# Reading a Minibinder Interface, One Side Chain at a Time

Let's begin on the surface of our target, a nucleotidyltransferase domain protein from Prevotellaceae. The patch our binder covers has a helical stretch, where tyrosines and a tryptophan lie among charged side chains, and beside it a region of loops and strands rich in acidic residues. The binder, 81 residues long, lays its second and third helices across this patch.

Here is the target: MKKNPIIEAMHNKLYEIDPHAKAILFGSRARGTEHEGSDWDILILLDKPKVTLQDYDKYSYPLRELGWDIDETMNPILFSQKEWEENHYTLFNHNVTREGITI

And here is our starting binder: SPGYYDLAEEAVNKFYERARPDELTDVRLYRKKLDKARREGAGKDDMVKLLRRAAKTVRKAGHEEVVKEVRELKGKAKAAN

Co-folded model of the target and the binder:
Amino acid sequence: MKKNPIIEAMHNKLYEIDPHAKAILFGSRARGTEHEGSDWDILILLDKPKVTLQDYDKYSYPLRELGWDIDETMNPILFSQKEWEENHYTLFNHNVTREGITI
Amino acid sequence: SPGYYDLAEEAVNKFYERARPDELTDVRLYRKKLDKARREGAGKDDMVKLLRRAAKTVRKAGHEEVVKEVRELKGKAKAAN
């Protein structure tokens, strides 16, 4: 996983933007059930109390543009650490926690 | 001027009409790519690619009626001379 050039590009982009942000790959690419055209589903956890609309411009846009430039579809989803912990009972949280791979 | 640029712009506008605030980054990205392609004289195949990606994004966001509209515009762009 860490030697995948796409994962390395995503990691490097996020680190450049915010070295304290954490990214978790989930979905088919984390499970190993992906096909060539499968999306890259990425949870981004921010070290702040609440995600704002400005955070989408800061974190989501550069990853989507990276995907565009390398002919991949990246689907970033933003939570703060606090919001993620408050939502620990959801099916989504359970699935990401079970299958997610930190990148 | 080639009609496939107008079709691509129409697709982006249809997405904008229904976009939630957290989806506006996608709309802005597609406008940026459309503007760049128009400036550089990019061809039909590039606009069809833009429309294909827009349709995929709109589908993932759950805007089913917009998906149908964007796919129709993609077909028109692909058929354009």

Every structure and outcome we discuss reflects how a computational model sees the interface, and none comes from an experiment. We compare each mutant with the baseline, the best design up to that point, beginning with the starting binder.

## 1. Lys33Trp

We first put tryptophan in place of Lys33, on the binder's second helix, and computed binding goes down. The lysine forms salt bridges with target Glu65 and Asp69 and rests against target Trp68. Tryptophan offers more surface but no charge, so the lost pairing may be the cost. The mutant cannot be placed reliably on the target, and we keep the baseline.

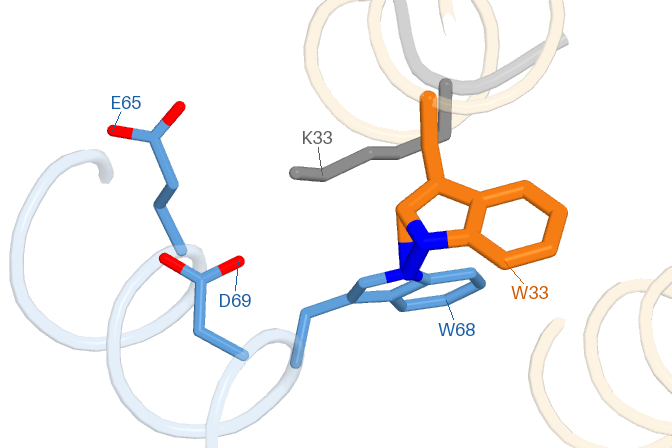
Lys33Trp near target Glu65, Trp68 and Asp69, with the old side chain in gray, the new one in orange and target residues in blue. In every panel, a dashed line is a polar contact in that particular model; the description keeps to bonds found in a majority of the models.

## 2. Arg28Leu

Arg28Leu, on the same helix, is predicted to destabilize the complex. The arginine pairs with target Asp57 and lies against target Tyr61. Leucine could in principle touch a tyrosine ring, but it has nothing to offer an aspartate. That explanation is an inference, since the mutant's position is uncertain. Arginine stays.

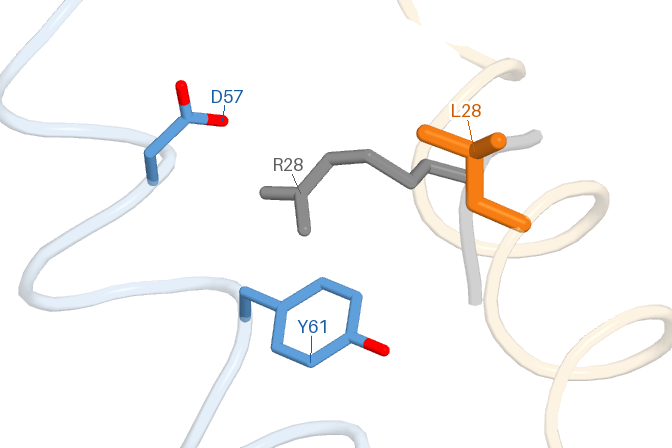
Arg28Leu, shown with target Asp57 and Tyr61.

## 3. Lys33Ala

Back at binder position 33, alanine gives a predicted loss. A methyl group has neither the charge to pair with target Glu65 and Asp69 nor lysine's reach toward target Trp68. We have no dependable arrangement to inspect, but a loss with so small a residue suggests that excess bulk is not the whole story here.

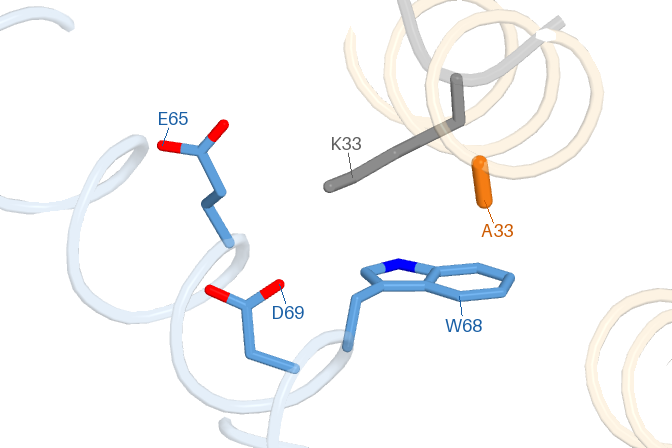
Lys33Ala beside target Glu65, Trp68 and Asp69.

## 4. Lys33Val

With valine at the same position, the modelled interface deteriorates, and the binder's placement is again unresolved. Small, medium and large uncharged residues have now all fallen short of lysine. The simplest reading is that its long, positively charged side chain suits target Glu65 and Asp69, and it remains in the baseline.

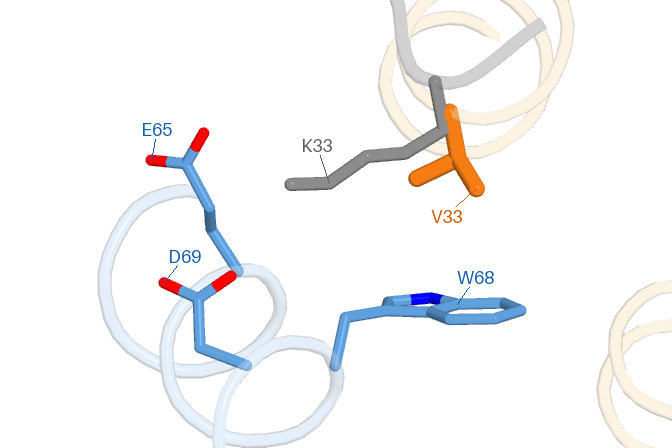
Lys33Val, with target Glu65, Trp68 and Asp69 drawn.

## 5. Leu50Lys

Now we cross to the binder's third helix, where Leu50Lys sends computed binding down. Leucine makes a nonpolar contact with target Trp68. Lysine's own contacts can't be read with confidence, but it plausibly brings a charge to a spot where shedding water is expensive. We hold on to leucine.

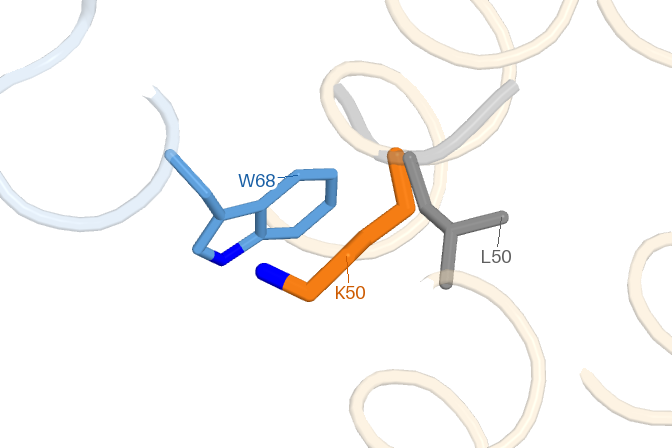
Leu50Lys and target Trp68, with the mutant superimposed on the earlier design's pose.

## 6. Arg53Leu

One helical turn along, Arg53Leu is predicted to destabilize the complex. The arginine lies against target Trp68 and Asp71 and forms a salt bridge with that aspartate. Leucine gives up both charge and reach, apparently without enough in return, although the model offers no trustworthy geometry to check. Our baseline is still the starting binder.

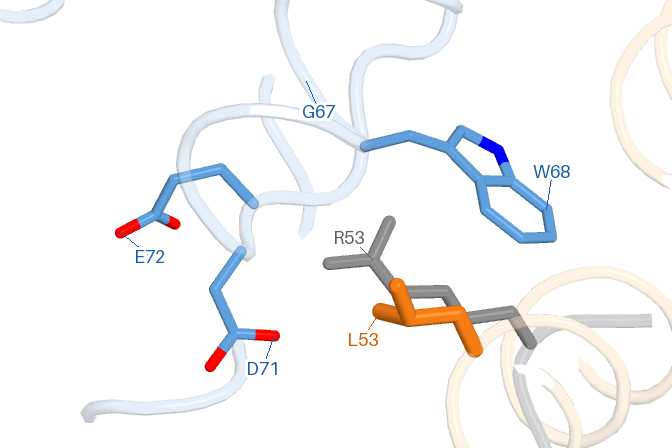
Arg53Leu among target Gly67, Trp68, Asp71 and Glu72.

## 7. Leu29Phe

On the second helix, Leu29Phe produces a large predicted gain. Leucine sits against target Tyr61, Arg64 and Glu65. Phenylalanine keeps those neighbors and also reaches target Trp68, so its broad ring probably fills the space between the target's aromatic side chains more completely.

The surroundings adjust too. Binder Thr25 gains a hydrogen bond to the backbone of target Asp57, while binder Lys49 settles against target Trp68 and hydrogen bonds to its backbone. In exchange, binder Arg28 and Tyr30 lose their contacts with target Tyr61 and Trp68, respectively, and binder Lys32 loses its salt bridge to target Glu65. This mutant becomes the baseline.

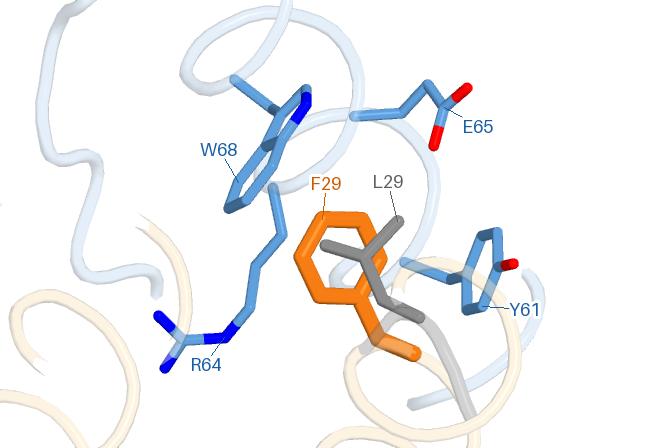
Leu29Phe with target Tyr61, Arg64, Glu65 and Trp68.

## 8. Phe29Val

Replace that phenylalanine with valine, and computed binding goes down sharply. The ring spans the target surface from Tyr61 to Trp68, whereas the valine mutant has no well-defined position on the target. Valine is nonpolar too, but it is shorter even than leucine and is likely too small for this space. Phenylalanine stays.

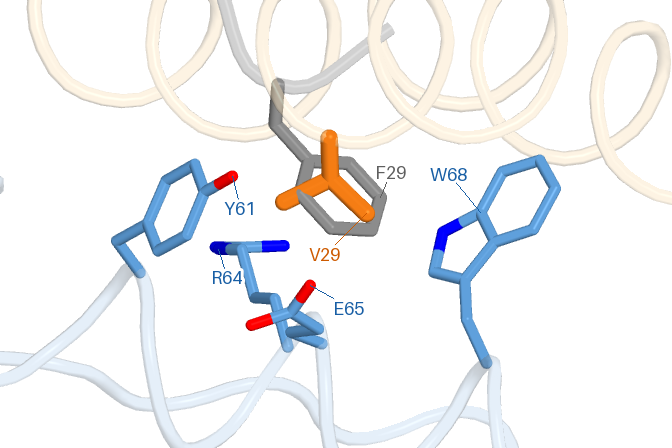
Phe29Val alongside target Tyr61, Arg64, Glu65 and Trp68.

## 9. Lys60Leu

With Lys60Leu, on the third helix, the modelled interface deteriorates. Lysine forms salt bridges with target Asp39 and Asp41 and touches target Asn75. Leucine preserves only the contact with Asn75. Since the packing survives and the pairing does not, charge appears to be what this acidic corner favors. We retain lysine.

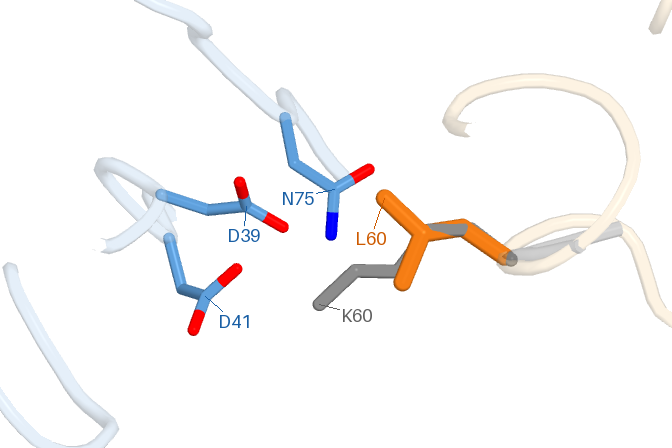
Lys60Leu near target Asp39, Asp41 and Asn75.

## 10. Asp26Ser

Next comes Asp26Ser on the second helix, a large predicted loss. Aspartate lies against target Arg64 and forms a salt bridge with it, while serine manages only a hydrogen bond. Elsewhere, binder Thr25 loses its packing against target Asp57, and binder Lys49 its hydrogen bond to the backbone of target Trp68. A neutral hydroxyl seems a poor replacement for a carboxylate opposite this arginine, and the baseline stands.

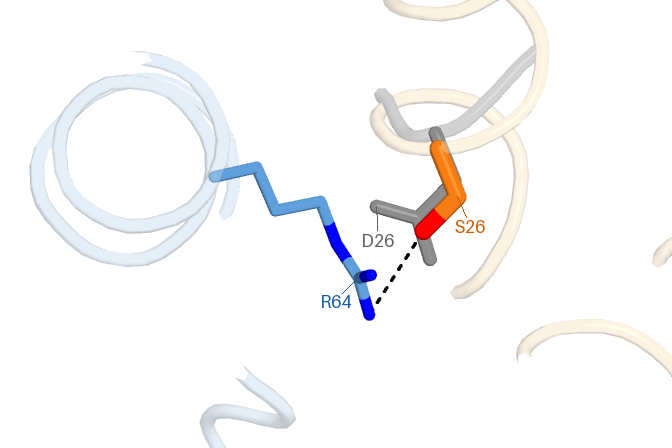
Asp26Ser and target Arg64.

## 11. Thr57Val

Thr57Val, on the third helix, is predicted to destabilize the complex. These side chains have nearly the same shape, but valine has a methyl where threonine has a hydroxyl. A hydrogen bond to target Arg64 gives way to simple packing, and binder Asp26 loses its own packing against that arginine. We can infer that Arg64 prefers polar partners, and we keep threonine.

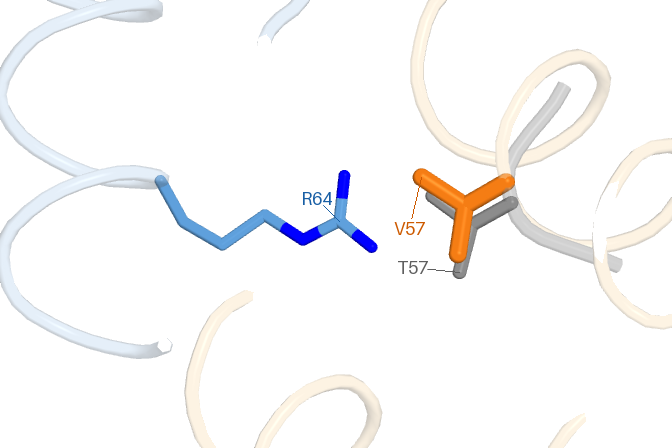
Thr57Val next to target Arg64.

## 12. Asp22Met

Early in the second helix, Asp22Met leaves computed binding about the same. Aspartate and methionine each rest against target Tyr56, which suggests that this contact tolerates quite different chemistry. Binder Thr25 loses its hydrogen bond to the backbone of target Asp57, with no evident net cost. The substitution is not carried forward.

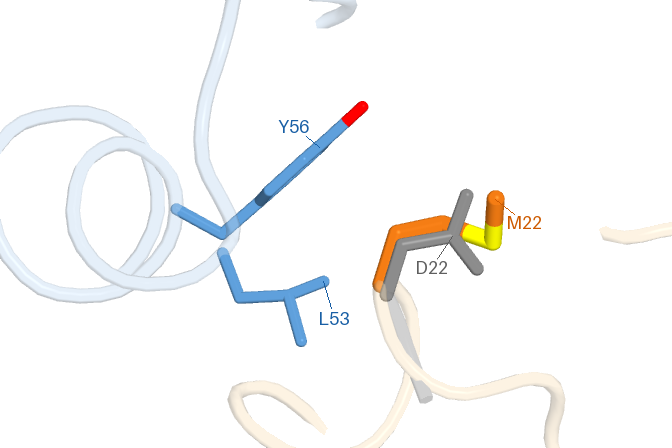
Asp22Met with target Leu53 and Tyr56.

## 13. Lys56Ser

With Lys56Ser, on the third helix, the modelled interface fares about as well as before. Lysine pairs with target Asp39, hydrogen bonds to the backbone of target Gly37, and both touches and hydrogen bonds to target Thr73. Serine simply hydrogen bonds to Asp39, and binder Thr25 again loses its bond to the target backbone. The contacts don't explain why giving up so much matters so little. The baseline is unchanged.

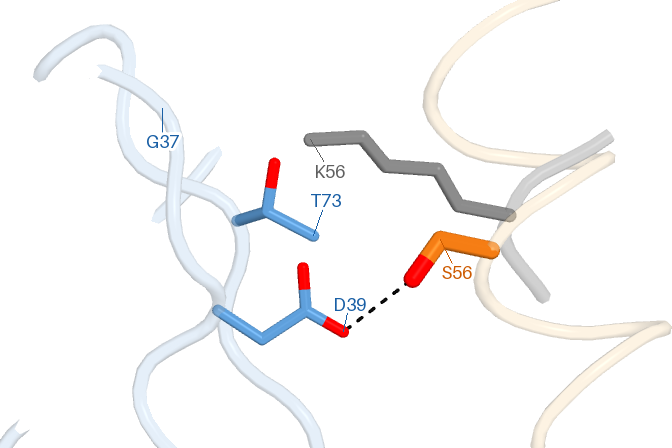
Lys56Ser beside target Gly37, Asp39 and Thr73.

## 14. Phe29Asn

We return to binder position 29 with asparagine, and the modelled interface deteriorates severely. Where phenylalanine nestles among target Tyr61, Arg64, Glu65 and Trp68, asparagine finds no consistent partner, and the binder sits differently on the target. Taken with leucine and valine, this suggests that a large nonpolar surface here anchors the arrangement. We keep the ring.

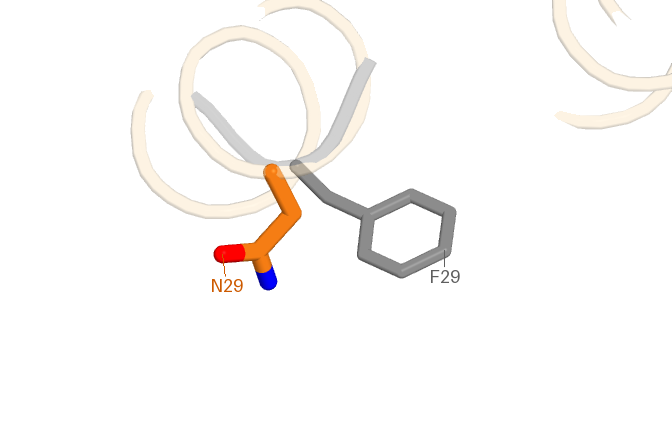
Phe29Asn, with the old binder superimposed on the new pose and no target residue near enough to draw.

## 15. Lys32Asp

Lys32Asp reverses a charge on the second helix, and computed binding goes up. In the baseline, this lysine no longer pairs with target Glu65 and only grazes target Tyr61. Aspartate makes a hydrogen bond to that tyrosine, and binder Arg28 regains its contact with it, although binder Thr25 loses its bond to the backbone of target Asp57. A short hydrogen bond acceptor seems more useful here than a long, largely idle lysine. This mutant is our new baseline.

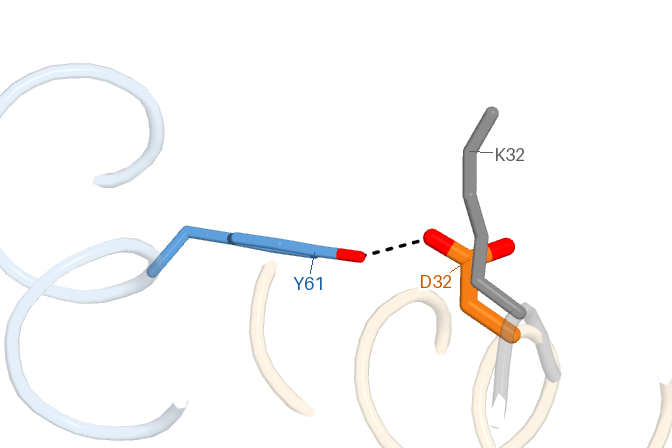
Lys32Asp and target Tyr61.

## 16. Arg53Phe

On the third helix, Arg53Phe is predicted to stabilize the complex. In the current baseline, arginine lies against target Trp68 and Thr73 and hydrogen bonds to Thr73 and the backbone of target Glu72. Phenylalanine gives up those bonds but spreads across target Gly67, Trp68, Asp71, Glu72 and Thr73.

Around it, binder Arg52 takes over from binder Lys49 in pairing with target Asp71. Target Asp39 also gains a salt bridge from binder Arg59 and packing from binder Lys60. Remember that leucine at position 53 gives a predicted loss. A flat ring may cover this junction of helix and loop better than a branched chain, though the two are tested on different baselines. We carry phenylalanine forward.

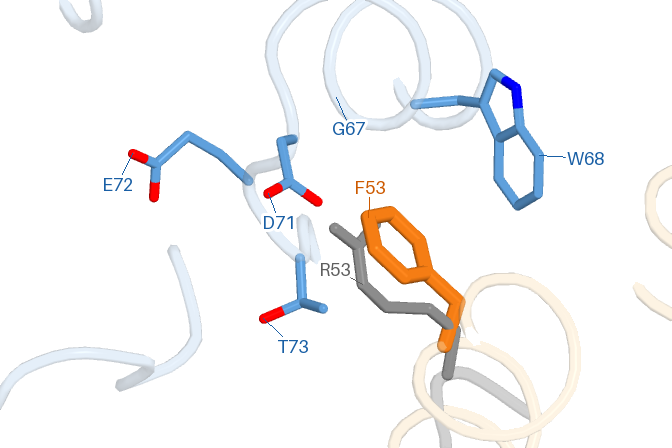
Arg53Phe among target Gly67, Trp68, Asp71, Glu72 and Thr73.

## What this target wants from a binder

The best design of the series combines Leu29Phe, Lys32Asp and Arg53Phe. It shows a large predicted gain over the start, and its interface is modelled with confidence.

Here is its sequence: SPGYYDLAEEAVNKFYERARPDELTDVRFYRDKLDKARREGAGKDDMVKLLRFAAKTVRKAGHEEVVKEVRELKGKAKAAN

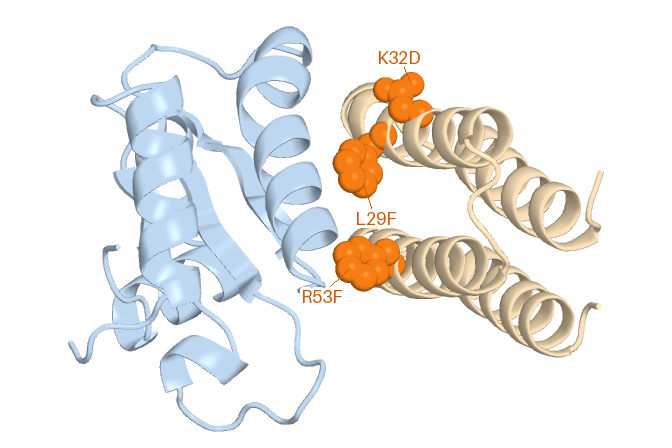
The whole final complex, with the target in pale blue, the binder in pale orange and the side chains from Leu29Phe, Lys32Asp and Arg53Phe as orange spheres.

So what should you take away? The predictions favor a nonpolar center built around target Trp68, with phenylalanine at binder positions 29 and 53 and leucine at 50. The clearest preference is at 29, where leucine, valine and asparagine all fall far behind the ring.

Around that center, they favor polar side chains matched to their local partners. Binder Asp26 and Thr57 meet target Arg64, and binder Asp32 hydrogen bonds to target Tyr61. Positive charges at binder positions 28, 33 and 60 face target Asp57, Glu65, and the Asp39 and Asp41 pair, respectively. Binder positions 22 and 56 look more forgiving, though we have seen just one substitution at each.

To follow these predictions, avoid shrinking the binder's side chain at 29, putting lysine at 50 or leucine at 53, removing the hydroxyl at 57, or neutralizing the charges at 26, 28, 33 and 60.